# A nanobody against toluene monooxygenase

A surface that mixes leucines, valines and prolines with polar and charged groups poses a double problem for a binder. It must cover the nonpolar patches closely while finding partners for any polar groups it buries. Here that problem was set by a chain of toluene monooxygenase from Pseudonocardiaceae, possibly a single domain of the enzyme. All structures and binding outcomes were computational predictions, and none was measured.

Target sequence: MTDVTHEPQLVPLNGIFADDYSQLLIPVMSDDTLAVVAEKIAHHSEGKRVRKRDKAKVVYHEGRKVPMHLTVAEAGIGPLDHVRVDYED

Starting nanobody: EVQLVESGGGLVQPGGSLRLSCAASGRTDSINVLGWYRQAPGKGRELVAGIKRSSPNTGYADSVKGRFTISRDNAKNTLYLQMNSLRPEDTAVYYCAFGVYPTPGGRIRSYKYWGQGTLVTVSS

Modelled complex:
């Protein structure tokens, strides 16, 4: 059975950016790409508690780097999952 | 079909505490995420706290972290929100929600059940 919704679902994530000392509850949408998710998570501390760098961001979920073009739903990232965003090196 | 009934709202002074409850009835076997949302007058509905049904994973909005505690009793199909150190900014209608999140790698069917809300007013 195939079910396609045109209604994106809110997916709250436990996000951490780089060396930030606290997790944040970040609302993202199920159809956001991981590139968008990375920017949403970084927004709260980049250029504040975390020094801004001129490098691309990467996303880790369950210890694995996740392709940035996937959506939250495609990556299998669920509500209240832990997601870490860092600069690539 | 799931029906949700919130209770425990009321008028409280700043610094006070309230405990909200959300009782669920109906078929809950597919529900995997529980949460509290709030909507202040003239604003959109915002997520306050969430908890997974079958693991201890929780999450809190920054504005309530350290003051609010979400918990659940799966045997009673009940969700709780303990609200301490209440501030006037916490004034809102609080809603509980029970939902199913999308499955990985597939087409997604998801839904969320909502209660009717319980009013919390924090005022001196």
């Amino acid at each position: 059975m195939t079910d396609v919704t045109h209604e994106p679902q809110l997916v709250p994530l436990n996000g951490i950016f780089a060396d930030d000392y606290s997790q944040l509850l970040i609302p993202v949408m199920s159809d956001d790409t991981l590139a968008v998710v990375a920017e949403k998570i970084a927004h709260h501390s980049e250029g504040k508690r975390v020094r801004k760098r001129d490098k691309a961001k990467v996303v880790y979920h369950e210890g694995r780097k996740v392709p940035m073009h996937l959506t939250v739903a495609e990556a299998g990232i669920g509500p209240l999952d832990h997601v870490r965003v860092d600069y690539e090196d | 079909e799931v029906q949700l009934v919130e209770s425990g709202g009321g008028l409280v002074q700043p610094g006070g505490s309230l405990r909200l409850s959300c009782a669920a009835s109906g078929r809950t076997d597919s529900i995997n995420v529980l949460g509290w949302y709030r909507q202040a007058p003239g604003k959109g509905r915002e997520l306050v706290a969430g908890i997974k049904r079958s693991s201890p994973n929780t999450g809190y909005a920054d504005s309530v972290k350290g003051r609010f505690t979400i918990s659940r009793d799966n045997a009673k199909n009940t969700l709780y929100l303990q609200m301490n150190s209440l501030r006037p900014e916490d004034t809102a209608v609080y809603y509980c929600a029970f939902g199913v999140y999308p499955t990985p790698g597939g087409r997604i069917r998801s839904y969320k059940y909502w209660g009717q809300g319980t009013l919390v007013t924090v005022s001196s």

Residues were numbered sequentially along each chain, without an antibody numbering scheme. Each step changed the template, meaning the best nanobody so far, and was compared with it. The starting design could not be placed reliably on the target.

## Position 33 and the CDR loops

In step 1, p.Val33Thr + p.Ser110Thr left the modelled interaction about the same. Threonine added a hydroxyl to CDR1 in place of a methyl, and a methyl to CDR3. Neither version had a dependable binding orientation, so no contacts could be compared, and the template stayed.

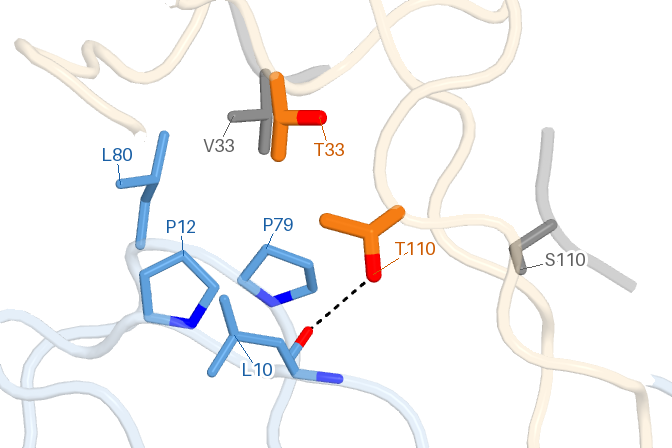
The p.Val33Thr + p.Ser110Thr changes near target Leu10, Pro12, Pro79 and Leu80, with the old binder laid onto the new pose, old side chains gray, new ones orange and target residues blue. Only one of the repeated predictions is pictured each time, with dashes for its possible hydrogen bonds; the text counts only contacts that most of the models share.

Step 2, p.Gly50Trp + p.Asn57Phe + p.Gly59Ala + p.Arg107Tyr, made the modelled interaction weaker. Three aromatic rings entered CDR2 and CDR3, yet the complex remained uncertain, leaving no contacts to explain the decline. The set was discarded.

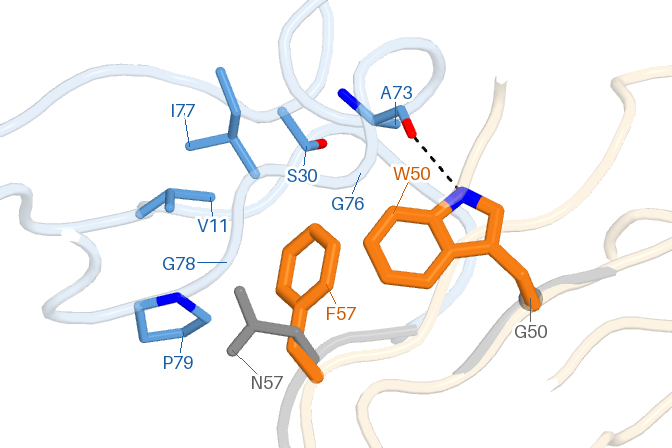
The p.Gly50Trp and p.Asn57Phe changes near target Val11, Ser30, Ala73 and Pro79, with the old binder laid onto the new pose.

With p.Val33Phe + p.Gly106Pro in step 3, the modelled interaction grew stronger and a defined complex emerged. The binder's Phe33 lay against target Pro12, Pro79 and Leu80, a nonpolar patch suited to an aromatic ring. Pro106 made no lasting contact but may have stiffened CDR3. Their contributions could not be separated, and both entered the template.

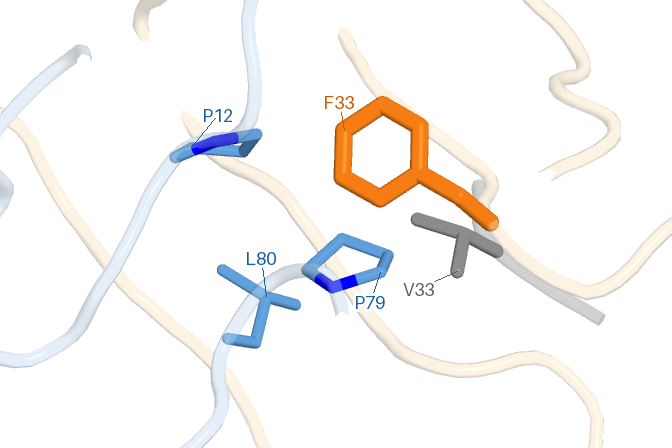
The p.Val33Phe change beside target Pro12, Pro79 and Leu80.

Step 4 introduced p.Phe33Tyr + p.Ser110Lys, and the modelled interaction was essentially unchanged. Of the target's nonpolar patch, Tyr33 retained only Pro79, while Lys110 gave up serine's contact with target Gln9. The binder shifted: its Tyr101 lost a hydrogen bond to the target's Leu10 backbone but met Gln9, Ser30 and Gly78, and its Pro104 left target Glu74 and Gly76. Gains and losses apparently balanced, and the template was retained.

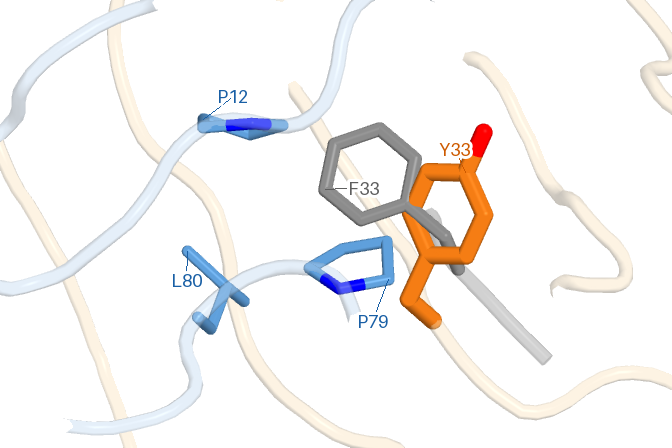
The p.Phe33Tyr change beside target Pro12, Pro79 and Leu80.

The modelled interaction also held level in step 5, p.Pro104Asp + p.Ser110Thr. In CDR3, Pro104 had rested on target Ala73, Glu74 and Gly76, whereas aspartate found no regular partner. Thr110 touched target Gln9 as serine had. The proline's contacts therefore seemed dispensable, though neither change was adopted.

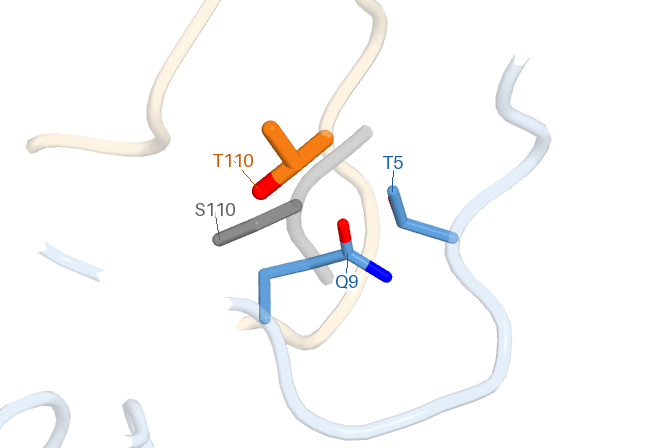
The p.Ser110Thr change beside target Thr5 and Gln9.

## CDR2 opposite target Asn14 and Leu80

In step 6, p.Ile51Met + p.Gly59Leu + p.Pro104Thr + p.Lys112Arg made the modelled interaction far weaker, and the complex lost its defined orientation. The binder's Ile51 had only grazed target Leu80, and Lys112 had lightly touched the target's N-terminal segment. Gly59 had lain near target Asn14, Leu25 and Leu80, where a leucine may not have fitted. With Pro104 also replaced, the cause remained open, and the set was dropped.

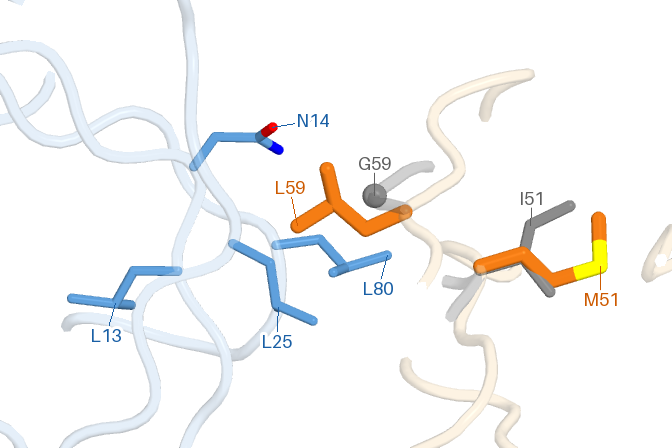
The p.Ile51Met and p.Gly59Leu changes near target Leu13, Asn14, Leu25 and Leu80.

Step 7 combined p.Lys52Met + p.Gly59Val + p.Tyr111Asn + p.Lys112His; the modelled interaction weakened sharply, and the template stood. The binder's Lys52 had leaned on target Leu80 and formed a salt bridge with Asp81. Methionine could mimic its hydrocarbon stem but not its charge. The set also removed the Tyr111 ring from target Val4 and His6 and again added bulk at position 59. Any of these could explain why the variant had no reliable placement.

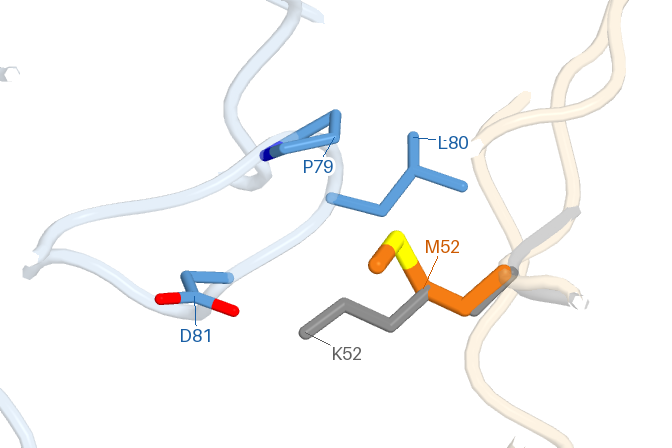
The p.Lys52Met change near target Pro79, Leu80 and Asp81, with the variant laid onto the template's pose.

A much weaker modelled interaction followed p.Gly50Tyr + p.Ile51Leu + p.Thr58Ala + p.Tyr113Ser in step 8. The binder's Gly50 and Ile51 had skimmed target Leu80, and a tyrosine in place of glycine may have crowded that approach. Thr58 had bonded to target Asn14 through its backbone, which alanine could in principle still do, but serine could hardly replace Tyr113 against target Thr2 and Val4. No defined complex remained, and the changes were abandoned.

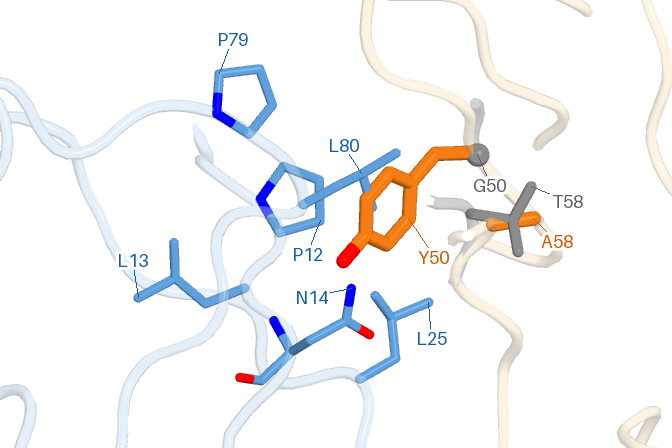
The p.Gly50Tyr and p.Thr58Ala changes near target Pro12, Asn14, Leu25 and Leu80, with the variant laid onto the template's pose.

Step 9, p.Lys52Tyr + p.Pro104His, left the modelled interaction far weaker and was not carried forward. The binder's orientation became uncertain. Since position 104 had already tolerated aspartate, suspicion fell mainly on the loss of Lys52, whose flexible, charged side chain suited target Leu80 and Asp81. A poor fit of histidine could not be excluded.

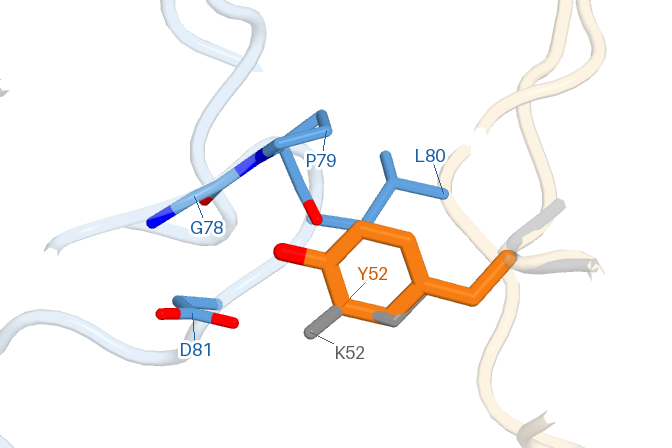
The p.Lys52Tyr change near target Gly78, Pro79, Leu80 and Asp81, with the variant laid onto the template's pose.

## CDR1 and CDR2 around target Pro79 and Leu80

In step 10, p.Phe33Val + p.Leu34Met + p.Asn57Ile + p.Gly99Ala made the modelled interaction far stronger. Back to its starting valine, position 33 touched only target Pro79. Ile57 exchanged asparagine's hydrogen bond to the target's Leu80 backbone for light contact with Asn14, Leu80 and His82. Met34 and Ala99, like their predecessors, had no consistent target partner.

The gains appeared in the framework as the binder shifted. Its Leu47 met target Pro27, Asp62 lay against target Leu24, and Tyr60 formed a backbone-to-backbone hydrogen bond with target Leu25, while its Pro104 left target Glu74. This new seating plausibly outweighed the lost contacts, although no single change could be credited. All four joined the template.

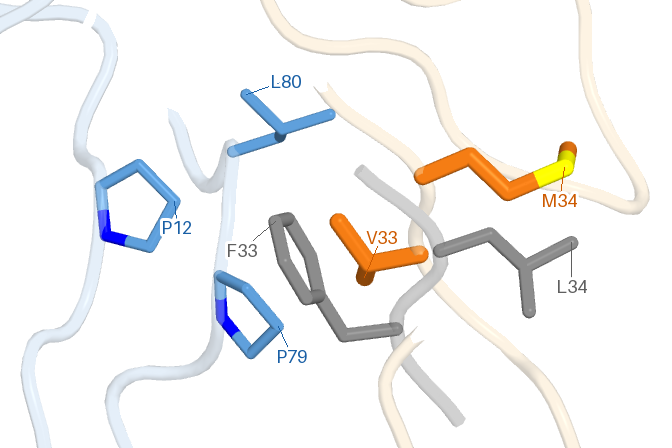
The p.Phe33Val and p.Leu34Met changes near target Pro12, Pro79 and Leu80.

Under p.Gly50Pro + p.Gly59Val, step 11, the modelled interaction became much weaker. Both binder glycines had brushed target Leu25, with Gly50 also near Leu80 and Gly59 near Asn14. The variant could not be placed with confidence and was set aside. Such light contacts may have marked places with no room for a side chain, and proline could also have distorted the binder's strand.

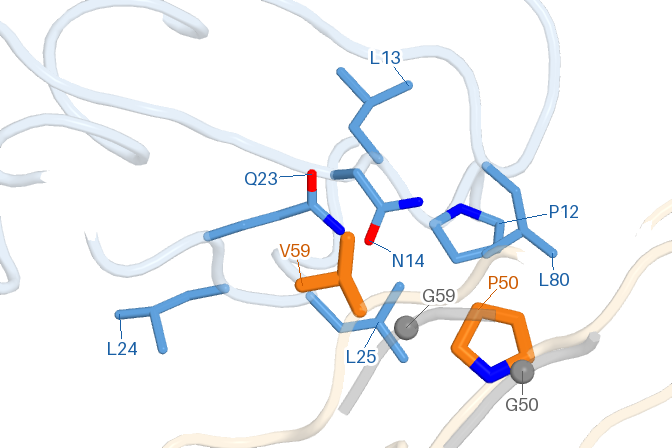
The p.Gly50Pro + p.Gly59Val changes near target Asn14, Leu24, Leu25 and Leu80, with the variant laid onto the template's pose.

Step 12 paired p.Gly50Asp + p.Arg107Lys and greatly weakened the modelled interaction. The binder's Arg107 had made no persistent contact, and lysine preserved its charge. Aspartate, however, brought bulk and a carboxylate to a position facing target Leu25 and Leu80, making it the likelier reason that the defined complex disappeared. The template was kept.

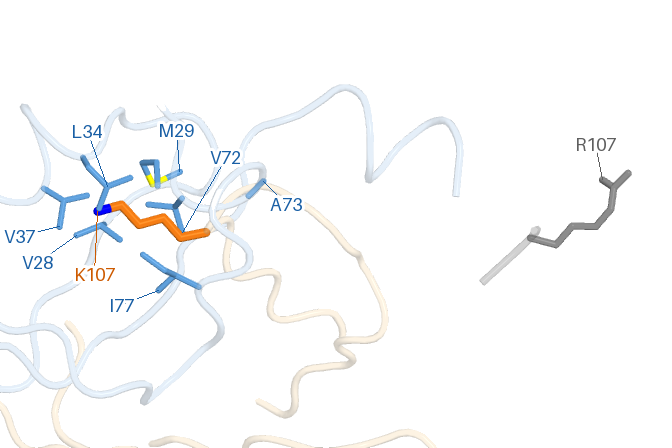
The p.Arg107Lys change near target Val28, Met29, Val72 and Ala73, with the variant laid onto the template's pose.

## CDR3 and the target's N-terminal segment

In step 13, p.Arg107Lys + p.Ser110Thr left the modelled interaction much as it was, and neither change was kept. Lys107, like arginine, had no stable partner. Thr110 sat against target Gln9, where serine had only grazed Val4 and Gln9. This tolerance of lysine further implicated Asp50 in the previous step.

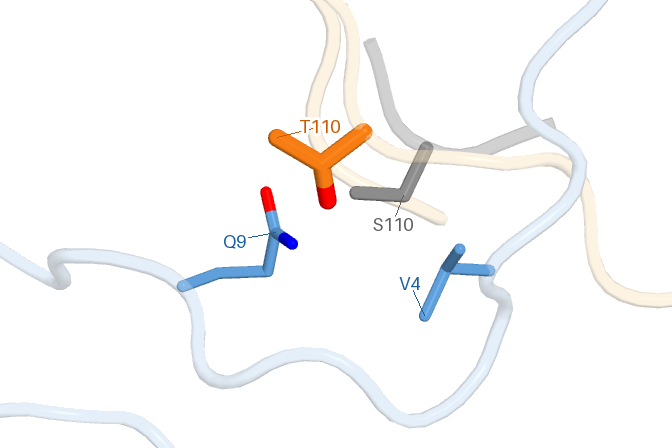
The p.Ser110Thr change beside target Val4 and Gln9.

The modelled interaction got weaker with p.Thr58Ile + p.Tyr101Phe in step 14, so the template stayed. Ile58 preserved the backbone hydrogen bond to target Asn14. Phe101 still lay on target Val11 and Pro79 but lost tyrosine's packing against Leu10 and its hydrogen bond to that residue's backbone. The missing hydroxyl was the most direct explanation, though it was not tested alone.

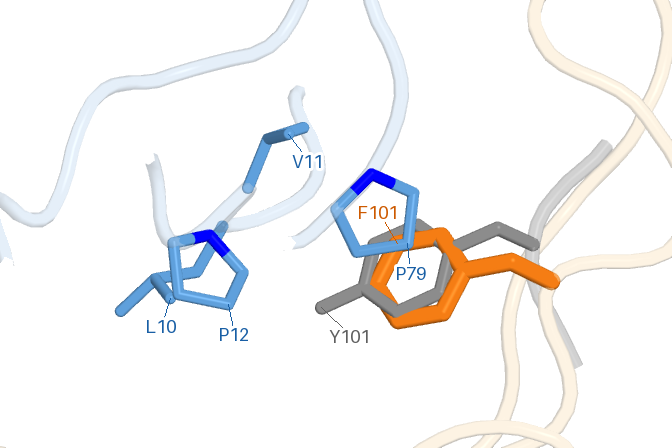
The p.Tyr101Phe change beside target Leu10, Val11, Pro12 and Pro79.

Step 15, p.Ile31Val + p.Pro102Val, yielded a stronger modelled interaction, and both changes passed into the template. Neither position held on to the target before or after, but the binder's Arg107 now rested against target His6. The loops may have adjusted indirectly; contacts at the changed positions offered no explanation.

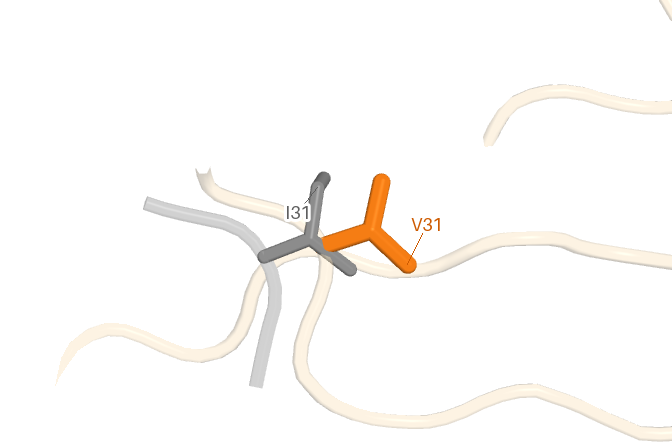
The p.Ile31Val change, with no target residue close enough to be drawn.

## CDR2 positions 50 to 54

After p.Arg53Tyr + p.Ser54Asn in step 16, the modelled interaction showed little change. Both positions lacked regular target partners in either form. Elsewhere, the binder's Arg107 and Ser110 lost their packing on target His6 and Gln9, respectively, at no evident cost. The pair was not adopted.

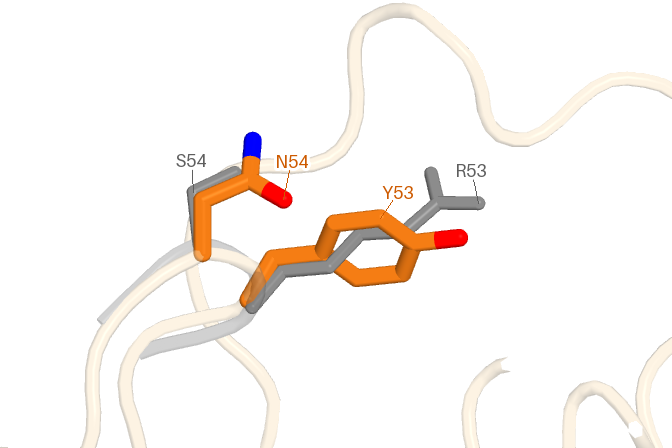
The p.Arg53Tyr + p.Ser54Asn changes, with no target residue close enough to be drawn.

In step 17, p.Gly50Ser + p.Tyr101Arg made the modelled interaction far weaker, leaving no trustworthy orientation. Even serine may have crowded the approach to target Leu25 and Leu80. Arginine also replaced the tyrosine that had covered target Pro79 and bonded to the Leu10 backbone. Either change could have been responsible, and both were rejected.

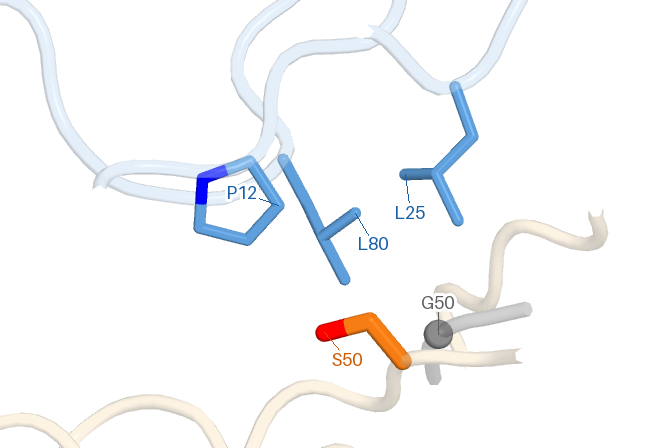
The p.Gly50Ser change near target Pro12, Leu25 and Leu80.

## The assembled interface

The best design was the template from step 15, which differed from the start by p.Ile31Val + p.Leu34Met + p.Asn57Ile + p.Gly99Ala + p.Pro102Val + p.Gly106Pro. Its modelled interaction was far stronger than the starting design's, and its interface was confidently predicted.

Final nanobody: EVQLVESGGGLVQPGGSLRLSCAASGRTDSVNVMGWYRQAPGKGRELVAGIKRSSPITGYADSVKGRFTISRDNAKNTLYLQMNSLRPEDTAVYYCAFAVYVTPGPRIRSYKYWGQGTLVTVSS

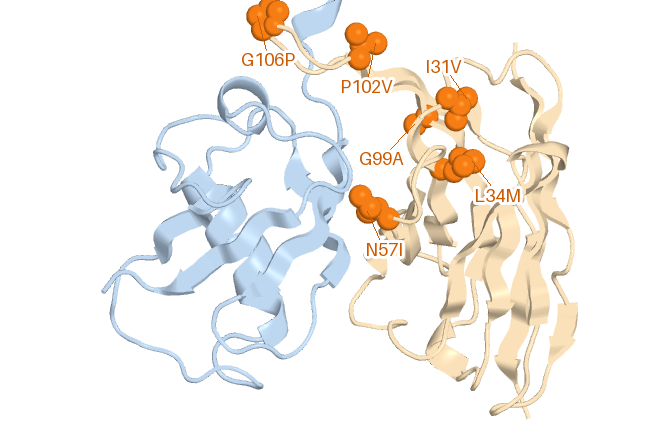
The final complex, with the target pale blue, the binder pale orange and side chains that differ from the start as orange spheres.

The predictions favored a broad contact shared between loops and framework. Nonpolar target patches took hydrocarbon from the binder: Val33 and Tyr101 on target Pro79, the stem of Lys52 on Leu80, Leu47 on Pro12, Leu25 and Pro27, and Ile108 on Val11, Ser30 and Ala73.

Hydrogen bonds joined the binder's Thr58 backbone to target Asn14, and its Tyr60, Lys65 and Tyr101 to the backbones of target Leu25, Gln23 and Leu10, respectively. Position 110 accepted serine or threonine beside target Gln9. Salt bridges linked binder Asp62 to target Arg49 and binder Arg107 to target Asp3, although the earlier bridge from Lys52 to target Asp81 was not among the final contacts.

The predictions favored keeping glycine at 50 and 59, lysine at 52 and tyrosine at 101. Every variant replacing one of them had a weaker modelled interaction, though always with other changes present. Added bulk or charge facing target Leu25 and Leu80 was the clearest thing to avoid. None of the retained changes supplied a principal contact, which suggested that this target rewarded loop residues that let the existing side chains and backbone settle into place.